Student: The target is the SSB domain of single-stranded DNA-binding protein from Treponema pallidum: VNHVVLVGRLTRDAELKYTSAGGALCRFSVAINRRRKSGDDWVEEVNFFDIVLWGRQGEVISQYLIKGKQVAVEGELRQSRWEQEGQSRSKVEISATNVQLLG

The starting nanobody, numbered sequentially like the target, is: EVQLVESGGGVVQPGGSLRLSCAASGSISSNYAMYWYRQAAGIERELIATILNERRIYYVDSVKGRFTISRDNSENTMYLQMNSLRAEDTGLYYCAAMSLRDIDAKIYWGQGTLVTVSS

This is the structural model for those sequences.
Amino acid sequence: VNHVVLVGRLTRDAELKYTSAGGALCRFSVAINRRRKSGDDWVEEVNFFDIVLWGRQGEVISQYLIKGKQVAVEGELRQSRWEQEGQSRSKVEISATNVQLLG
Amino acid sequence: EVQLVESGGGVVQPGGSLRLSCAASGSISSNYAMYWYRQAAGIERELIATILNERRIYYVDSVKGRFTISRDNSENTMYLQMNSLRAEDTGLYYCAAMSLRDIDAKIYWGQGTLVTVSS
Repeated sequence: VNHVVLVGRLTRDAELKYTSAGGALCRFSVAINRRRKSGDDWVEEVNFFDIVLWGRQGEVISQYLIKGKQVAVEGELRQSRWEQEGQSRSKVEISATNVQLLG
Repeated sequence: EVQLVESGGGVVQPGGSLRLSCAASGSISSNYAMYWYRQAAGIERELIATILNERRIYYVDSVKGRFTISRDNSENTMYLQMNSLRAEDTGLYYCAAMSLRDIDAKIYWGQGTLVTVSS
């Protein structure tokens, strides 16, 4: 099973790109805050997740995906691997199946 | 129903310029994304430029800096200014449009206009 649901805010405006075949690709990053107790204090922890949204939904909603916008994202984790300058690299992204504007 | 007609194609020498037009019938104002595709002989049709509005424009790397997409909503027309043309730019150029109001919208295609870059 590979399924992710999260709510977060965009860290910057989304980027819209296209493949040569005409497929739209919308990329953005969301911040999700978490608090945990450390001793007698609360510590804020921020995690950043990269989102990829393919197709018509991304093309249509990208104009509303601006810095600070709150969204709900549903999708799955995808890992890509490659070599760069002799080193193995990997990246995990959330491949979104649905993105809902909140707010 | 949207109909698209390209014009402005022709024969030009390397380094030359052409301006393509895509005239639309029907209402395609700001509610449509518009595209230029090209197809060279023996190759699949490829997207080269997209305009959603004046602030959201995309170009494929091979034409970036040489081609400029624009649209005039009052004239229902999209343009492609092609500068510094190269032999590899030869092909059929198609315009296309797709509604931004419906995720399931179909893409509309023109018939194409031929651009030939040769000495």

All structures and binding changes here are computational predictions, not observations.

What does L52H do?

Tutor: Predicted binding is stronger, and this design becomes the baseline. In the binder's CDR2, Leu52 only grazes target Leu16, Tyr18 and Glu59. His52 hydrogen-bonds to that tyrosine, so a polar ring probably makes better use of the site.

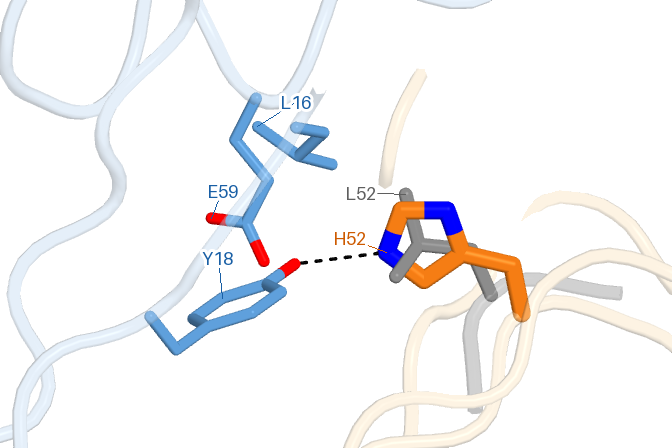
L52H is shown with the old side chain gray, the new one orange, and target Leu16, Tyr18 and Glu59 blue. Throughout, dashed lines are the polar contacts of just the one model drawn; the discussion ignores those that don't recur across predictions.

Student: What about Y58W, also in CDR2?

Tutor: The predicted effect is negative, so Tyr58 stays. It rests against target Leu16 and Tyr18, whereas tryptophan meets Lys17 and Tyr18. The binder's Arg56 also trades its hydrogen bond to target Ser62 for one to the Ala14 backbone, suggesting that the larger ring disturbs its neighbour here.

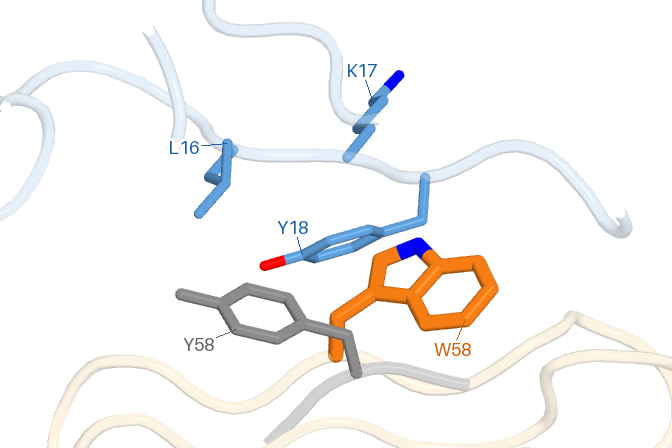
Y58W is shown beside target Leu16, Lys17 and Tyr18.

Student: And I103W, in CDR3?

Tutor: Predicted binding is weaker. Binder Ile103 fits against target Arg56, Gln57 and Val60, while tryptophan shifts to Gln57, Val60 and Ile61. The backbones of binder residues 99, 102 and 103 all lose hydrogen bonds to target Arg56, and new contacts elsewhere apparently fail to compensate.

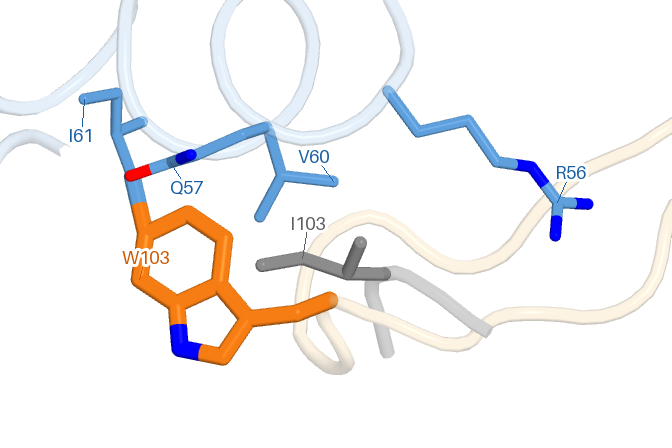
I103W is shown with target Arg56, Gln57, Val60 and Ile61.

Student: How does H52L with M98Y fare?

Tutor: Predicted binding is far weaker. In the baseline, His52 bonds to target Tyr18 and CDR3's Met98 lies against target Arg56, but this design cannot be placed reliably. The starting design accommodates Leu52, which casts suspicion on Tyr98, though no contacts show why.

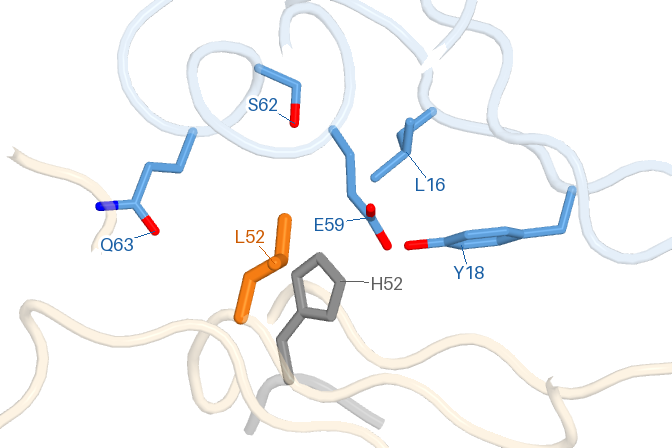
H52L is shown with target Leu16, Tyr18, Glu59, Ser62 and Gln63.

Student: What does M98W do alone?

Tutor: The predicted effect is neutral, and the baseline keeps Met98. Tryptophan leans on target Arg56 as methionine does, so the extra bulk finds no new partner.

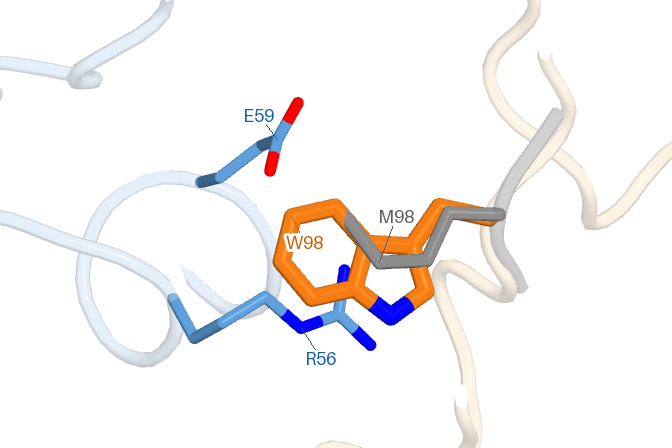
M98W is shown near target Arg56 and Glu59.

Student: And next door, S99W?

Tutor: The predicted effect is strongly negative. Binder Ser99 makes a backbone hydrogen bond to target Arg56, and with tryptophan no trustworthy pose emerges. This part of CDR3 may need a small residue to hold its shape.

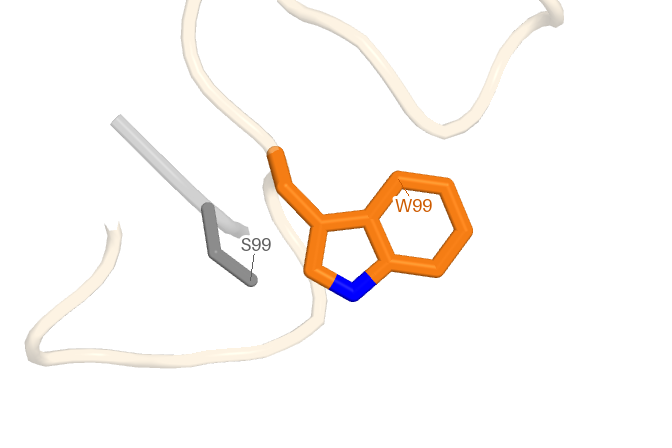
The binder's S99W swap is shown in close-up.

Student: What happens with M98R?

Tutor: Predicted binding is stronger, and Arg98 joins His52 in the baseline. Like methionine, it lies against target Arg56, despite their shared positive charge. Meanwhile binder Tyr58 moves from target Leu16 to Lys17 and gains a hydrogen bond to the Tyr18 backbone. The benefit may be indirect, since the local contacts don't explain it.

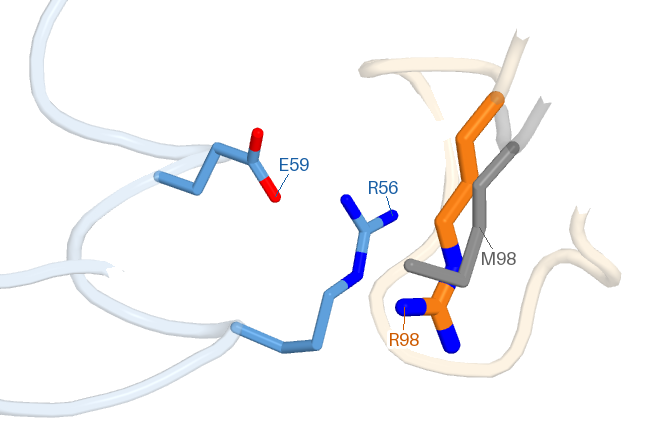
M98R is shown with target Arg56 and Glu59.

Student: What about H52T together with R98E?

Tutor: This design has far weaker predicted binding. It replaces both the histidine that bonds to target Tyr18 and the arginine beside target Arg56, and its placement is uncertain. Glutamate might be expected to attract the target's arginine, but the effects of the two swaps cannot be separated.

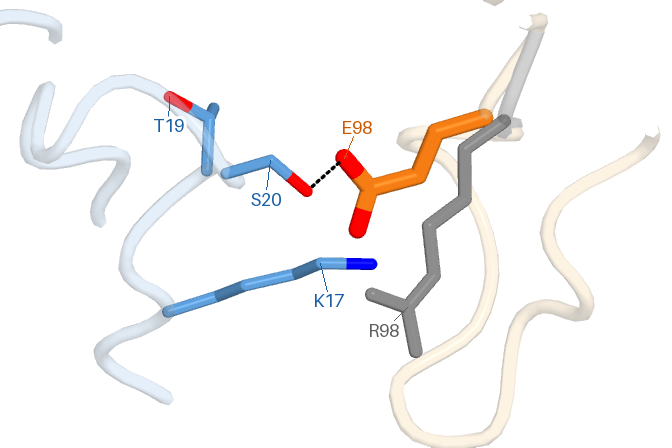
R98E is shown with target Lys17, Thr19 and Ser20, with the old binder laid onto the new pose.

Student: How does Y35N, in CDR1, turn out?

Tutor: Its predicted effect is negative. Binder Tyr35 both presses against and hydrogen-bonds to target Glu59. Asparagine keeps no lasting contact, probably because it is too short, although binder Arg98 picks up contacts with target Gly22 and Glu59.

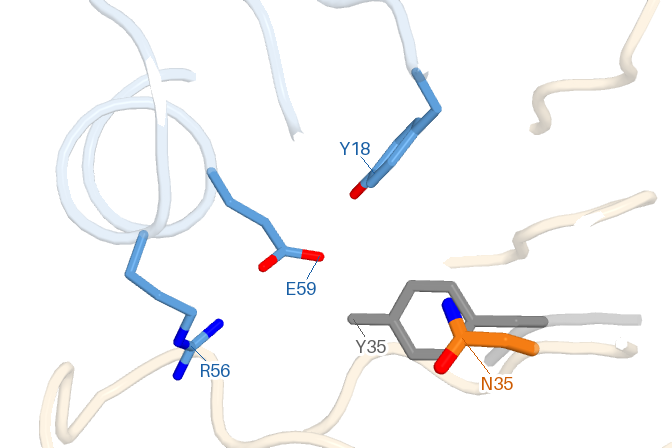
Y35N is shown with target Tyr18, Arg56 and Glu59.

Student: And H52R?

Tutor: Predicted binding is much weaker. The hydrogen bond to target Tyr18 disappears, and arginine merely brushes Glu59, Ser62 and Gln63. Binder Arg56 also loses hold of target Ser62. A long, charged chain seems a poor substitute for the compact ring.

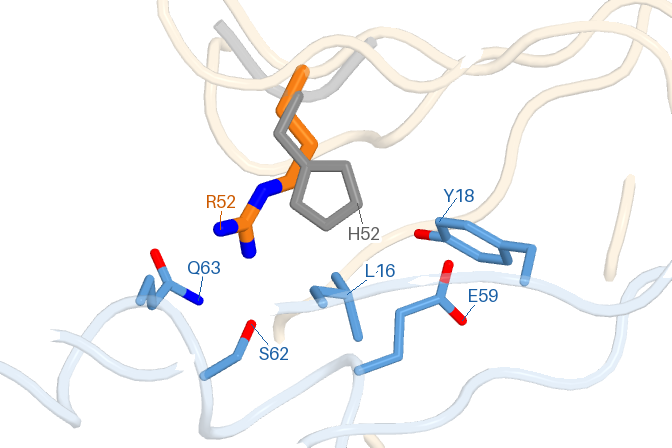
H52R is shown among target Leu16, Tyr18, Glu59, Ser62 and Gln63.

Student: What if the binder takes R56H and L100Q?

Tutor: Together they weaken predicted binding. Binder Arg56 hydrogen-bonds to target Ser62, whereas histidine only skims Gln63. In CDR3, Gln100 keeps leucine's contact with target Glu59 and adds a hydrogen bond to target Arg56. The loss may outweigh that gain, but neither swap is isolated.

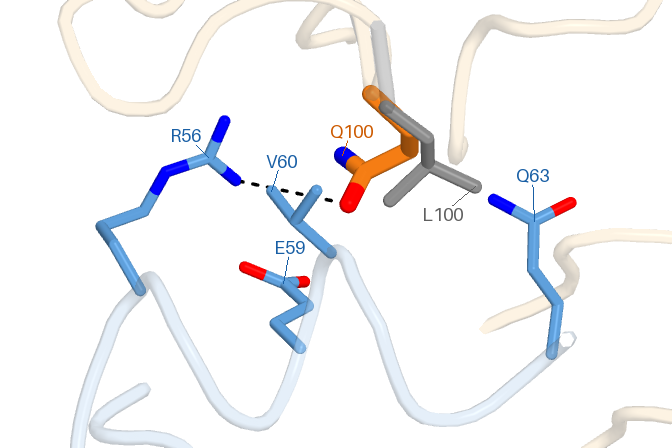
L100Q is shown with target Arg56, Glu59, Val60 and Gln63.

Student: And R56W by itself?

Tutor: The predicted effect is negative. Tryptophan leaves target Ser62 and settles against Ala14, Glu15 and Leu16. Even with a new hydrogen bond and salt bridge elsewhere in CDR2, the site appears to prefer arginine's flexible, polar reach.

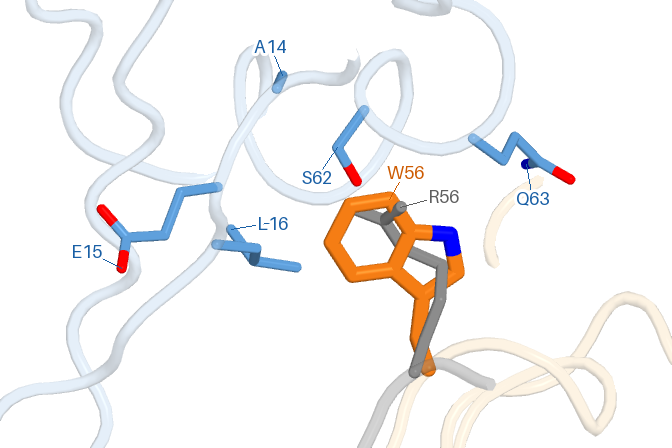
R56W is shown with target Ala14, Glu15, Leu16, Ser62 and Gln63.

Student: What does Y58V do?

Tutor: It makes predicted binding weaker. Valine still touches target Tyr18, but loses tyrosine's hydrogen bond to that residue's backbone and its contact with Lys17. A short side chain presumably covers too little of this strand.

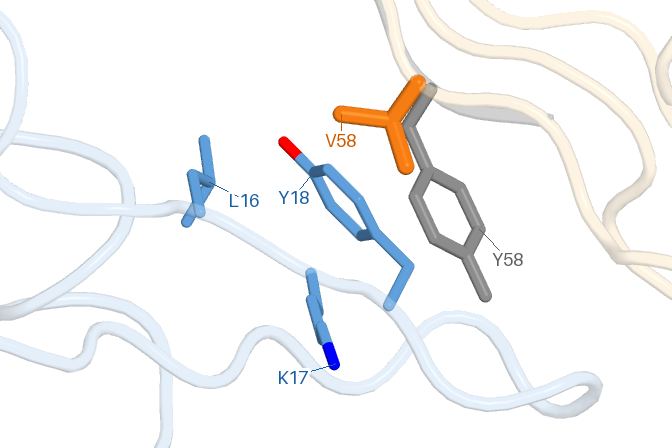
Y58V is shown beside target Leu16, Lys17 and Tyr18.

Student: How about D102E, in CDR3?

Tutor: Predicted binding is about the same, so the baseline keeps Asp102. Both residues make a backbone hydrogen bond to target Arg56, which may be why the extra length matters little.

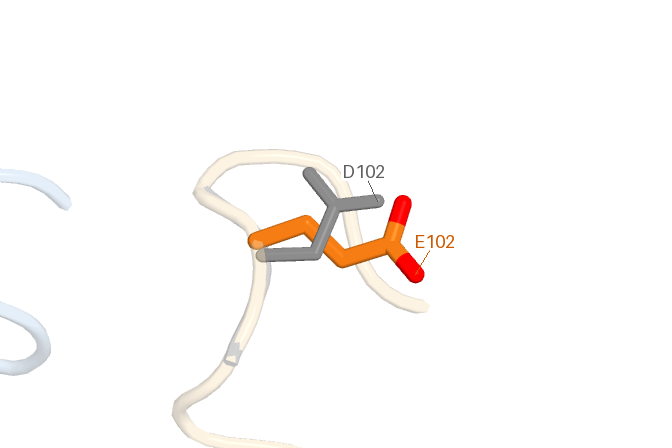
The binder's D102E swap is shown in close-up.

Student: And D102N, which removes the charge?

Tutor: Again the predicted effect is neutral, and Asp102 stays. The backbone bond to target Arg56 persists, suggesting that the negative charge is dispensable.

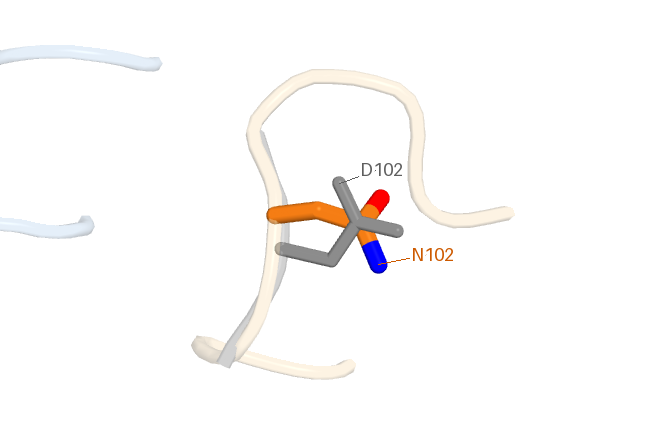
The binder's D102N swap is shown in close-up.

Student: What comes of pairing E54A with Y58W?

Tutor: The predicted effect is slightly positive, and both swaps enter the baseline. Neither glutamate nor alanine at CDR2 position 54 keeps a contact with the target. Trp58 covers target Lys17 and Tyr18 but lacks tyrosine's hydrogen bond, so the contacts leave this small gain unexplained.

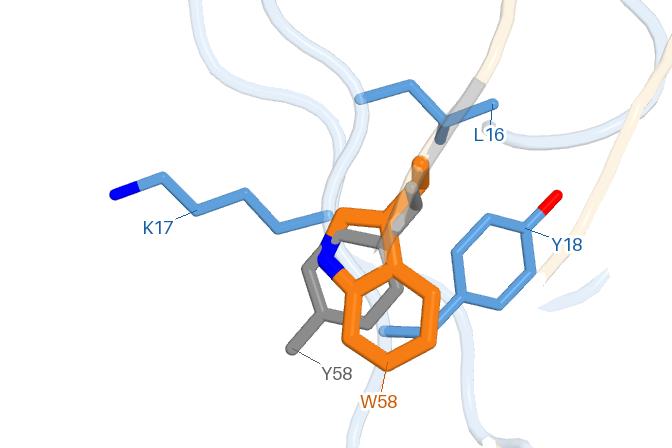
Y58W is shown with target Leu16, Lys17 and Tyr18.

Student: What if W58Y follows, keeping Ala54?

Tutor: Predicted binding is essentially unchanged, and Trp58 stays. Tyrosine touches the same target residues and restores the bond to the Tyr18 backbone. The rings seem interchangeable here, which tentatively points to E54A as the source of the slight gain.

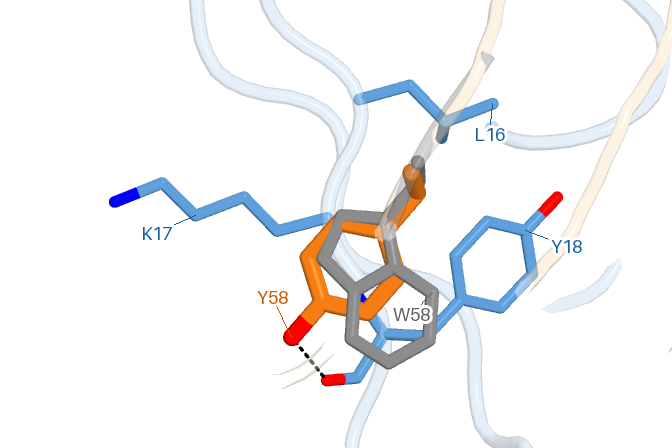
W58Y is shown with target Leu16, Lys17 and Tyr18.

Student: How does Y35N fare on this baseline?

Tutor: Predicted binding is far weaker. Asparagine again loses tyrosine's grip on target Glu59. Binder Trp58, Arg98 and Leu100 also part from target Lys17, Arg56 and Glu59, respectively, while new contacts form at target Ser20 and Gly22. Tyr35 may therefore help seat the whole interface.

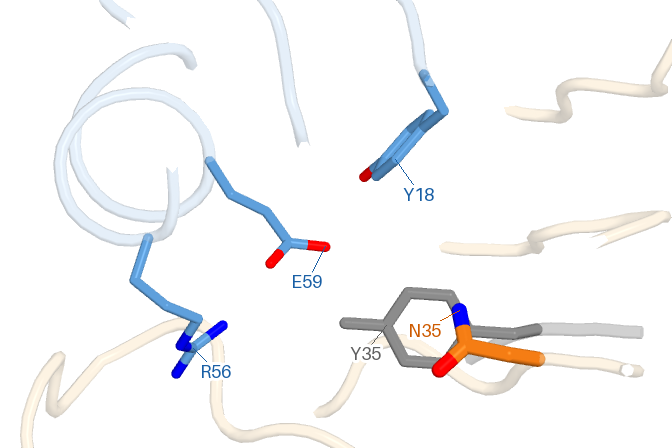
Y35N is shown near target Tyr18, Arg56 and Glu59.

Student: Which design comes out best overall?

Tutor: The one carrying L52H, E54A, Y58W and M98R: EVQLVESGGGVVQPGGSLRLSCAASGSISSNYAMYWYRQAAGIERELIATIHNARRIWYVDSVKGRFTISRDNSENTMYLQMNSLRAEDTGLYYCAARSLRDIDAKIYWGQGTLVTVSS

Its predicted binding is far stronger than the starting design's, with moderate confidence in the modelled interface.

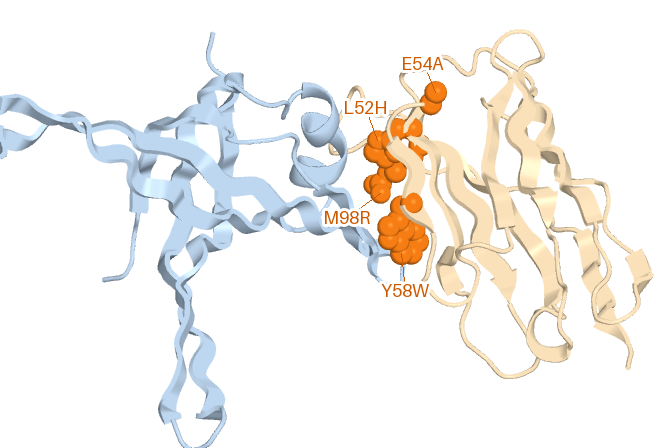
The whole final complex is shown with the target pale blue, the binder pale orange, and side chains that differ from the start as orange spheres.

Student: So what does this target want from a binder?

Tutor: The predictions favor covering both the strand around target Tyr18 and the helical stretch from Arg56 to Gln63. On the strand side, they favor histidine at binder position 52 for its hydrogen bond, and an aromatic ring at 58. Binder Leu47 and Thr50 also touch target Tyr18, though no swap tests them.

Along the helix, they favor binder Tyr35 reaching target Glu59, and binder Arg56 reaching target Ser62. CDR3 holds the target's Arg56 through backbone hydrogen bonds at 99, 102 and 103. It does best with arginine at 98, small serine at 99 and branched isoleucine at 103, while 102 accepts aspartate, glutamate or asparagine.

The predictions argue against tryptophan at binder positions 56, 99 and 103, arginine at 52, and short replacements for the rings at 35 and 58. They also caution against choosing by charge alone, since arginine is favored at 98 right beside an arginine of the target.